# Substitutions in a minibinder against Lipoprotein

Target, Lipoprotein: MRMLRLLLPGALLLLTACGGDAGLPFSADPLQGCFATGARKPADFRIDREGGQYFVSFSRGDQWQREPNALHKATRSETSRYFRDDAEQIDSALIRMAGGFGIFHFNKDATLKGKASDSDYMALMLIGAGPVYAVKCP

Starting binder: MNRKELLKEIEKIIKEIGKYDPEIAKKMMEDYKEMVEEYPDIEEKYLEINIRHLKGILEYVKSR

This is the structural model for those sequences.
């Protein structure tokens, strides 16, 4: 069988200067950080990434208590369970497989039930999904 | 607060949310039942965090 050649005249090697404008800067991972259940409140939980996996830790006194099982990236079907059509406005999310926790990052212009919240994050914590706020880690 | 008191507080806040958004509150009550069934021994610390979150949700639905 004849192997063809790929026809390339000259060996123009690439120089993939893709996106010189890289108009999208590489953002920090929006799913990592500390979060509170109210604006300007002490952090209630934090999300860290280790080795490509995400973990949630909850504040306990002056320490963090990490949950043992990693979170996983949510599928659209999983996010639609809580947000229905608004799931189209979620650009990244994590959930606990056993249930009871999720964090959802919305596009900056997202509107939920016709109004934008003051935060780009919603969390599911046992019961209900609602706003949480990125805060400084202690 | 003991476990029974924390669960009552959760249910109370969900009902208050229902005065402003009945559809969300209905979903929350379903989640509440699922939590009680799936996590019968959940640590009280997590119930306390959830109460603070629910209070934030209540303020959110009241303000929009």
């Amino acid at each position: 069988m004849r192997m063809l050649r790929l026809l390339l005249p000259g060996a123009l090697l690439l120089l993939t200067a893709c996106g010189g404008d890289a108009g999208l800067p590489f953002s920090a991972d929006p799913l990592q950080g500390c979060f509170a259940t109210g604006a300007r409140k002490p952090a209630d939980f934090r999300i860290d990434r280790e080795g490509g996996q995400y973990f949630v830790s909850f504040s306990r006194g002056d320490q963090w208590q990490r949950e043992p099982n990693a979170l996983h990236k949510a599928t659209r079907s999983e996010t639609s369970r809580y947000f229905r059509d608004d799931a189209e406005q979620i650009d990244s999310a994590l959930i606990r497989m056993a249930g009871g926790f999720g964090i959802f990052h919305f596009n900056k212009d997202a509107t939920l039930k016709g109004k934008a919240s003051d935060s780009d994050y919603m969390a599911l914590m046992l019961i209900g999904a609602g706003p949480v706020y990125a805060v400084k880690c202690p | 607060m003991n476990r029974k008191e924390l669960l009552k507080e959760i249910e109370k806040i969900i009902k208050e949310i229902g005065k402003y958004d009945p559809e969300i509150a209905k979903k929350m009550m379903e989640d509440y039942k699922e939590m009680v069934e799936e996590y019968p021994d959940i640590e009280e610390k997590y119930l306390e965090i959830n109460i603070r979150h629910l209070k934030g949700i209540l303020e959110y639905v009241k303000s929009r």

Every structure and binding outcome here comes from prediction, and nothing has been measured.

## E to W at position 34, L to V at position 54

Under these substitutions, predicted affinity for the target goes down. Binder E34 in helix 2 has no steady target contact, and L54 in helix 3 only grazes target I127. The variant cannot be placed reliably, so contacts do not explain the drop.

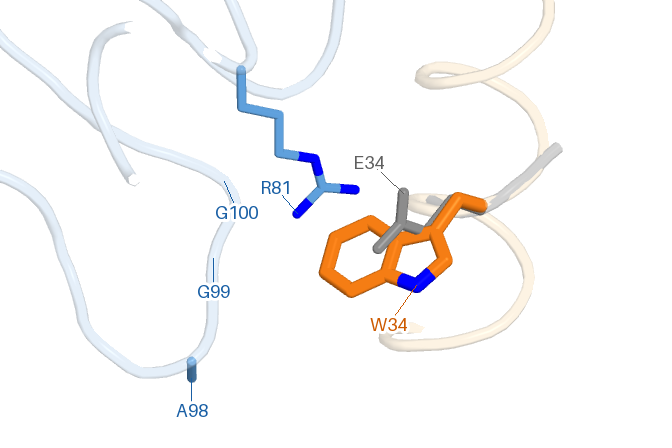
E to W at position 34, overlaid on the baseline pose, with the old side chain gray, the new one orange and target R81, A98, G99 and G100 blue. These views use one predicted model apiece and draw its polar contacts as dashes; some don't hold up in repeat predictions, and the text doesn't count them.

## M to V at position 28, R to V at position 52

These two valines bring predicted binding down against the baseline. Binder M28 rests on target I127 and G128, while binder R52 forms a salt bridge with target D44. Valine cannot supply that charge, but the new pose is uncertain and either substitution could be responsible.

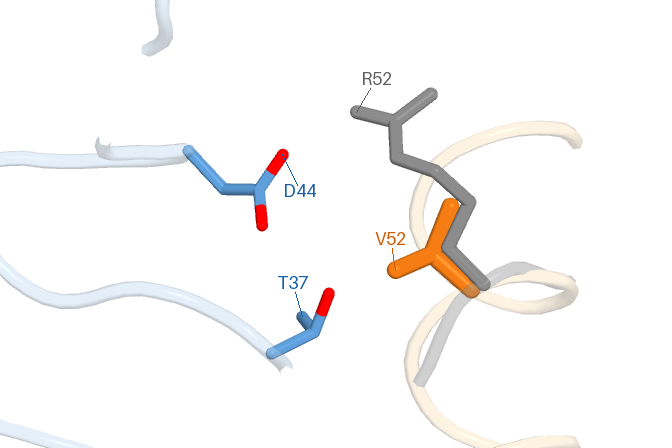
R to V at position 52, overlaid on the baseline pose beside target T37 and D44.

## I to E at position 24

Modelled binding after this substitution is far better than the baseline's. In binder helix 2, I24 has no steady contact, whereas E24 just reaches target K113, suggesting a charge attraction. Binder N50 and H53 also gain packing on target I127 and A123, respectively, while binder Y32 leaves I127. This variant becomes the baseline.

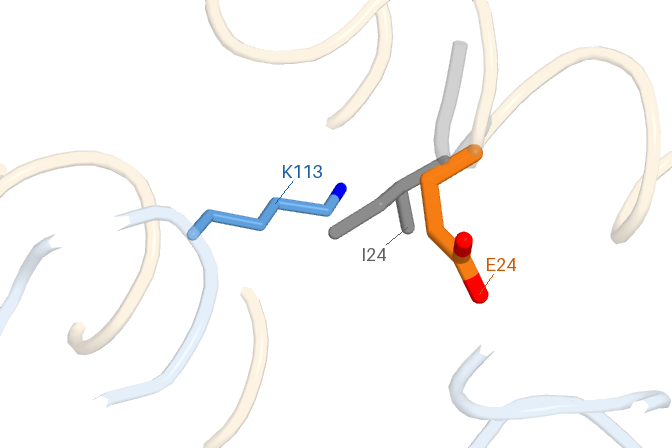
I to E at position 24, with target K113.

## R to Q at position 64

On this prediction, glutamine would make binding much weaker. The binder's terminal R64 lies against target K115. Glutamine is shorter and neutral, but without a dependable pose the cause stays open.

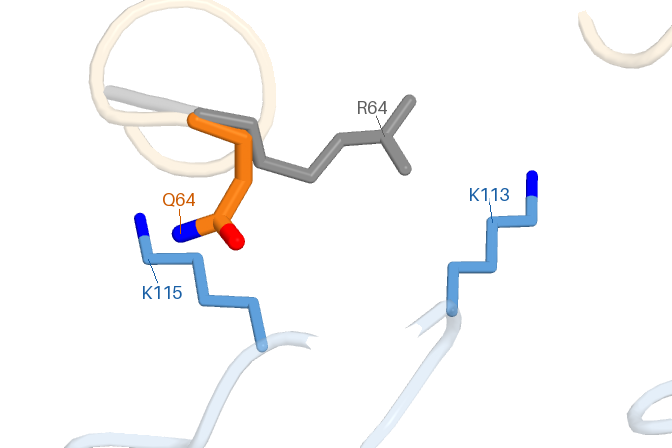
R to Q at position 64, overlaid on the baseline pose beside target K113 and K115.

## I to M at positions 14 and 57

With both methionines, computed affinity falls sharply. Binder position 14 goes from packing against target I127 to brushing it, while position 57 still covers target G128, A129 and G130. Flexible methionine may fit less snugly than branched isoleucine, though neither substitution is tested alone.

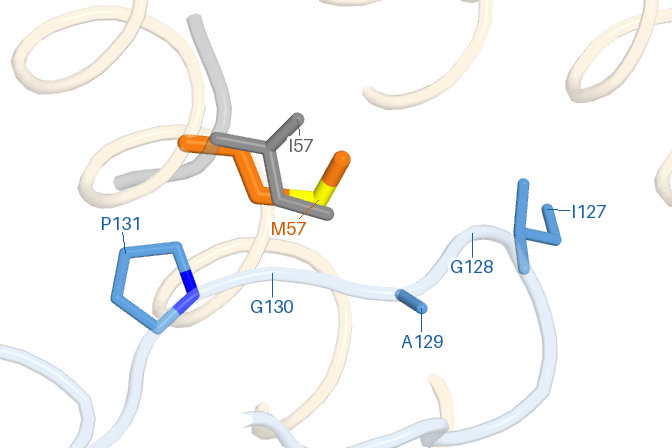
I to M at position 57, with target I127 through P131.

## I to F at position 14, N to F at position 50

This pair sends predicted binding far below the baseline. Binder F14 keeps the contact with target I127. Binder F50 lies against target M125, L126 and I127 but lacks N50's hydrogen bonds to the M125 and I127 backbone. Leaving those polar groups unpaired is a plausible cost.

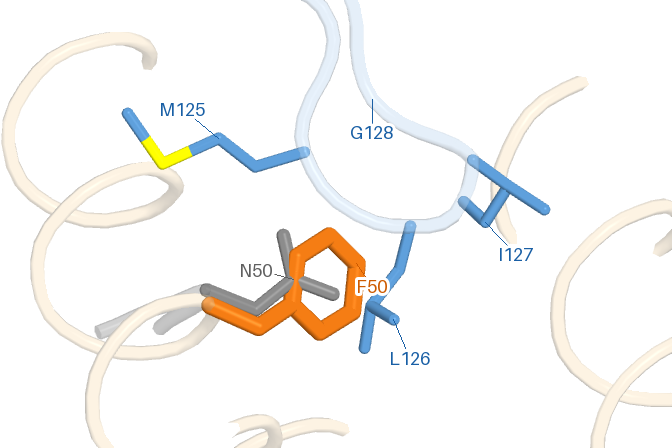
N to F at position 50, with target M125 through G128.

## Y to F at position 60

Expected binding with phenylalanine is on par with the baseline. Binder Y60 contacts target M122 and P131, while F60 contacts target L112, K115, S117 and P131. The hydroxyl looks dispensable as long as the ring remains. The baseline keeps Y60.

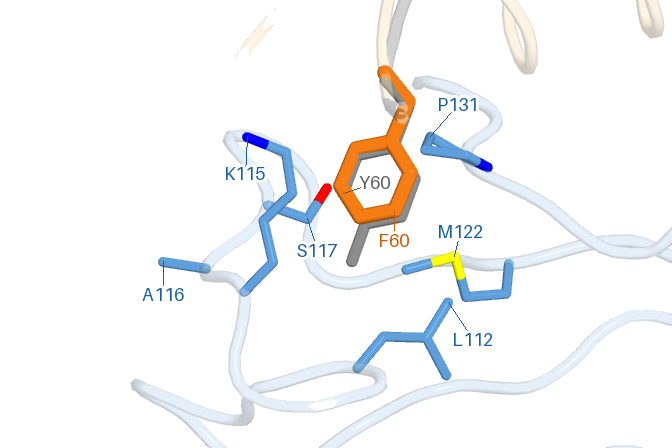
Y to F at position 60, with target L112, K115, S117, M122 and P131.

## I to V at position 57, Y to Q at position 60

As modelled, these substitutions would make binding much weaker. Binder I57 covers target G128 through G130, and binder Y60 meets target M122 and P131. Shortening one and removing the other's ring probably thins this packing, although no trustworthy pose confirms it.

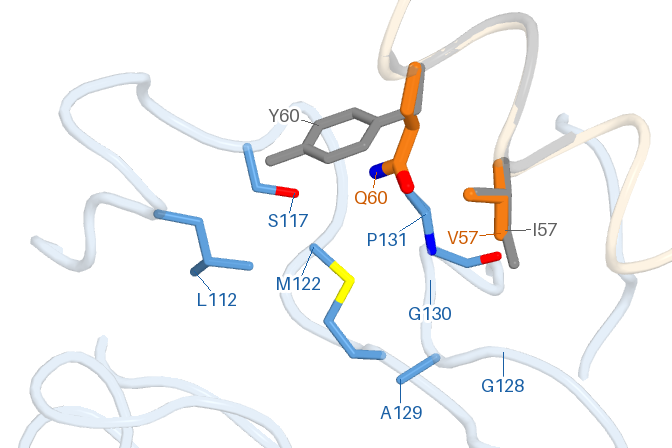
I to V at position 57 and Y to Q at position 60, overlaid on the baseline pose beside target M122 and G128 through P131.

## K to E at position 27, K to F at position 45

Under this pair, predicted affinity goes up. Binder position 27 has no steady contact either way. In helix 3, K45 packs only against target R60, whereas F45 spreads across target F58, S59, R60 and Q65. Binder Y46 also gains a hydrogen bond to Q65. The broad ring is the likelier contributor, though it is not isolated, and both substitutions enter the baseline.

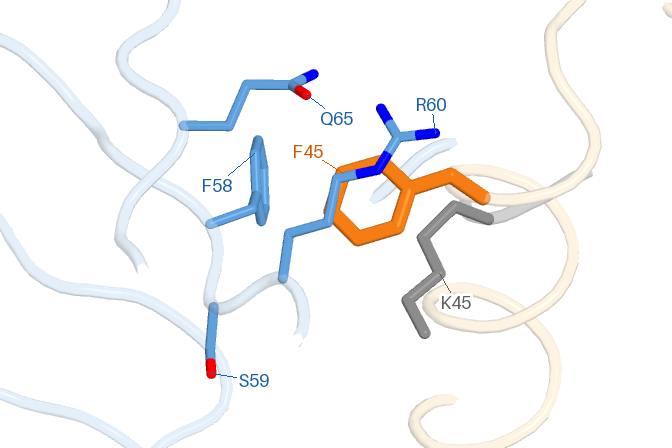
K to F at position 45, with target F58, S59, R60 and Q65.

## F to L at position 45, I to M at position 57

These substitutions put computed binding far below the baseline. Binder L45 retains only target R60 from the ring's partners, and binder E43 loses its salt bridge to that arginine. Binder M57 keeps the same neighbours, but it appears in an earlier poorly ranked pair and may share the blame.

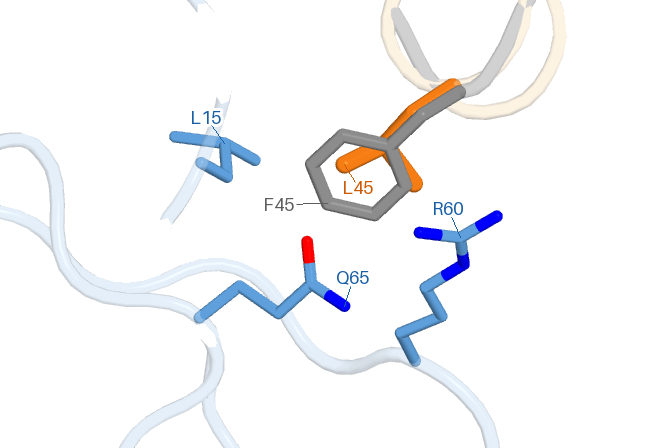
F to L at position 45, with the old binder overlaid on the new pose beside target L15, R60 and Q65.

## R to G at position 52, I to Q at position 57

Predicted binding after these changes is far worse than the baseline's. Binder G52 gives up the salt bridge to target D44 and only skims target T37. Binder Q57 keeps target G130 but loses G128 and A129. Glycine may also destabilize helix 3.

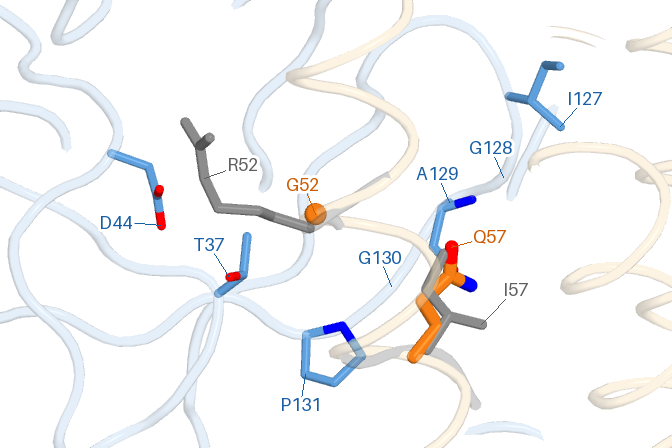
R to G at position 52 and I to Q at position 57, with target T37, D44 and I127 through P131.

## N to W at position 50

On this prediction, tryptophan would make binding much weaker. Binder W50 keeps a hydrogen bond to the target M125 backbone and packs against M125 and L126, but loses N50's backbone bond and packing at target I127. Binder I14 leaves I127 too. This single substitution suggests that a compact amide suits the target loop better than a bulky ring.

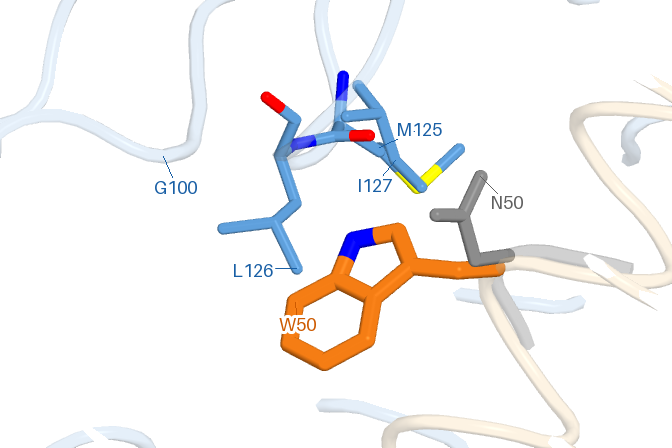
N to W at position 50, with target G100, M125, L126 and I127.

## F to H at position 45, Y to R at position 46

Under these substitutions, modelled affinity holds steady. Binder H45 keeps only target R60. Binder R46 trades tyrosine's hydrogen bonds to target Q65 and E67 for a salt bridge with E67 and packing on target L126, while approaching the like charge of target R96. Gains and losses may cancel, and the baseline stands.

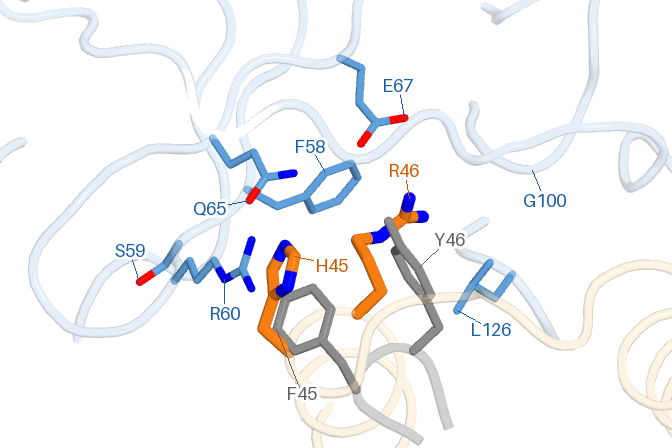
F to H at position 45 and Y to R at position 46, with target F58, R60, Q65, E67 and L126.

## Y to I at position 60, R to I at position 64

Two isoleucines here take predicted binding far below the baseline. Binder I60 still meets target P131. Binder R64 in this baseline hydrogen bonds to the backbone of target L112, K115 and A116, whereas I64 hardly reaches K115. Those lost bonds, the missing ring at position 60, or both could matter.

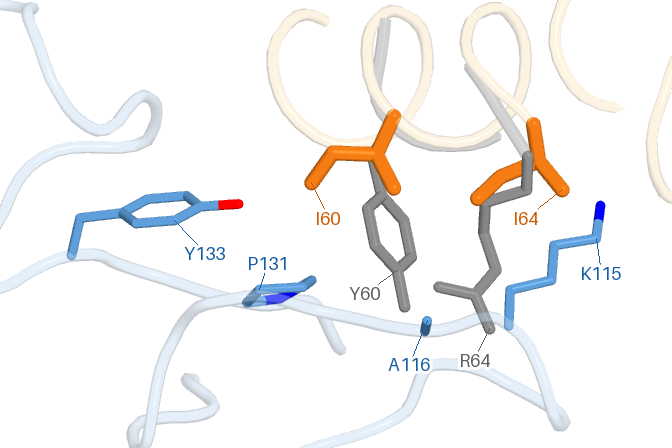
Y to I at position 60 and R to I at position 64, with the old binder overlaid on the new pose beside target K115, A116, P131 and Y133.

## E to I at position 24, M to N at position 28

Computed binding after this pair is better than the baseline's. Restoring binder I24 removes the salt bridge that E24 makes with target K113 in this baseline, and binder N28 only grazes target I127 and G128, where M28 packs. However, binder I10 and D31 gain packing on I127, and D31 hydrogen bonds to the G128 backbone.

Since E24 alone is favored earlier, the smaller N28 may be helping by letting its neighbours settle against the loop. Both substitutions carry forward.

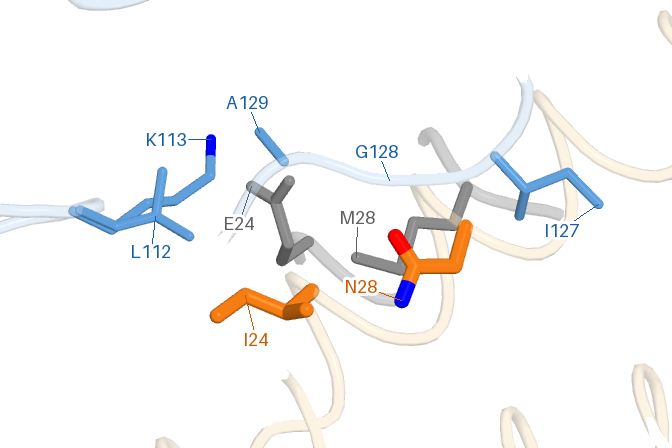
E to I at position 24 and M to N at position 28, with target K113, I127 and G128.

## E to W at position 43, R to D at position 64

As predicted, these substitutions would leave binding about the same. Binder W43 replaces a salt bridge to target R60 with packing on R60 and Q65. Binder D64 stays against target K115 without arginine's like charge. The effects may offset each other, and neither substitution is kept.

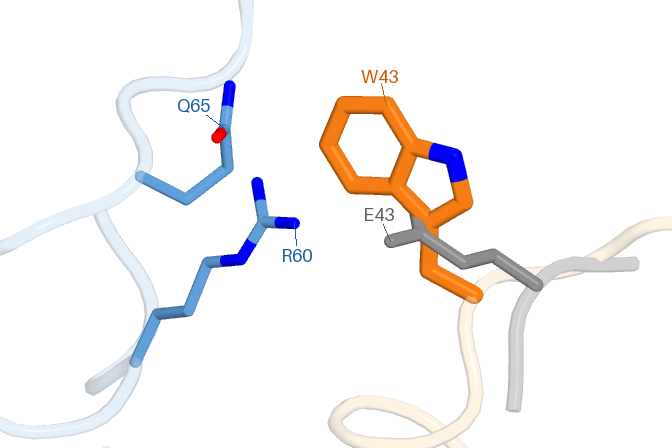
E to W at position 43, with target R60 and Q65.

## F to Q at position 45, Y to L at position 60

Under this pair, expected affinity drops steeply, and the binder adopts a different pose. Its position 45 moves from the patch around target F58 to target L112. Its position 60 leaves target S117 and P131 for a faint contact with A98 and L126. The two rings may together hold helix 3 in place.

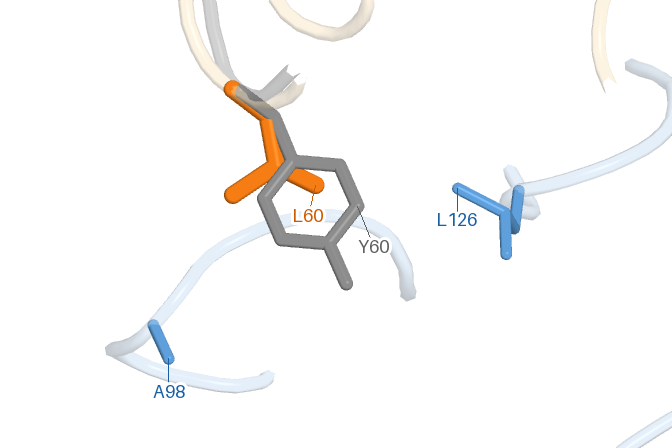
Y to L at position 60, with the old binder overlaid on the new pose beside target A98 and L126.

## E to Y at position 27, N to I at position 50

These substitutions leave predicted binding far below the baseline. Binder position 27 still has no steady contact. Binder I50 touches target L126 and I127 but loses asparagine's hydrogen bonds to their backbone, and the pose shifts. This again suggests that hydrophobic contact cannot replace the amide.

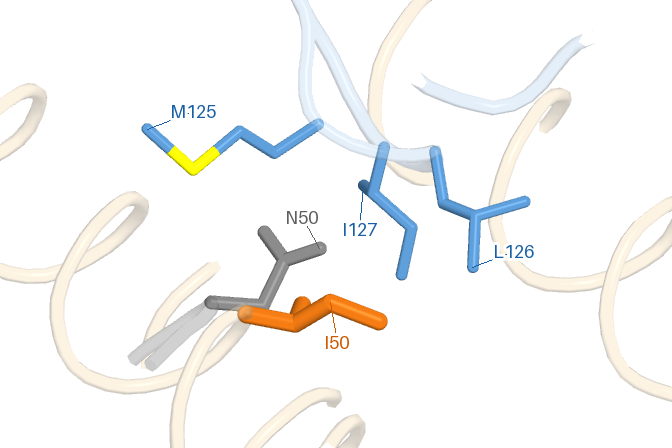
N to I at position 50, with target M125, L126 and I127.

## The best design and what the target wants

The best design overall is: MNRKELLKEIEKIIKEIGKYDPEIAKENMEDYKEMVEEYPDIEEFYLEINIRHLKGILEYVKSR

It carries K to E at position 27, M to N at position 28 and K to F at position 45, with position 24 back to isoleucine. Its interface is modelled with confidence, and its predicted binding is far better than the start's.

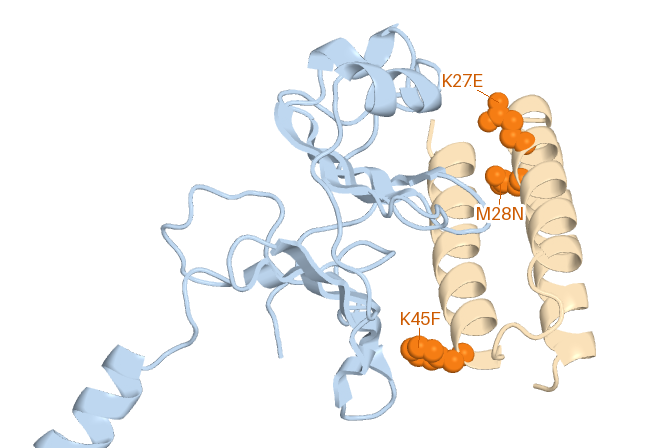
The final complex, with the target pale blue, the binder pale orange and side chains that differ from the start as orange spheres.

The predictions favor a binder whose helix 3 follows the target from M125 to P131. That means a small amide at position 50 to bond with the loop backbone, isoleucine at 57 over target G128 through G130, and an aromatic ring at 60 against target P131. Earlier in the helix, they favor phenylalanine at 45 near target F58 and R60, a polar partner at 46 for target E67, and arginine at 52 for target D44. Binder I10, D31, Y32 and M35 gather around target I127, with asparagine nearby at 28.

The predictions disfavor bulky or hydrophobic replacements for binder N50, removal of the ring at 60, and every replacement tried at 52 and 57, although much of this evidence comes from paired substitutions. At position 64, variants with glutamine or isoleucine fare poorly, while aspartate is tolerated alongside W43, so a charged side chain there looks the safer choice.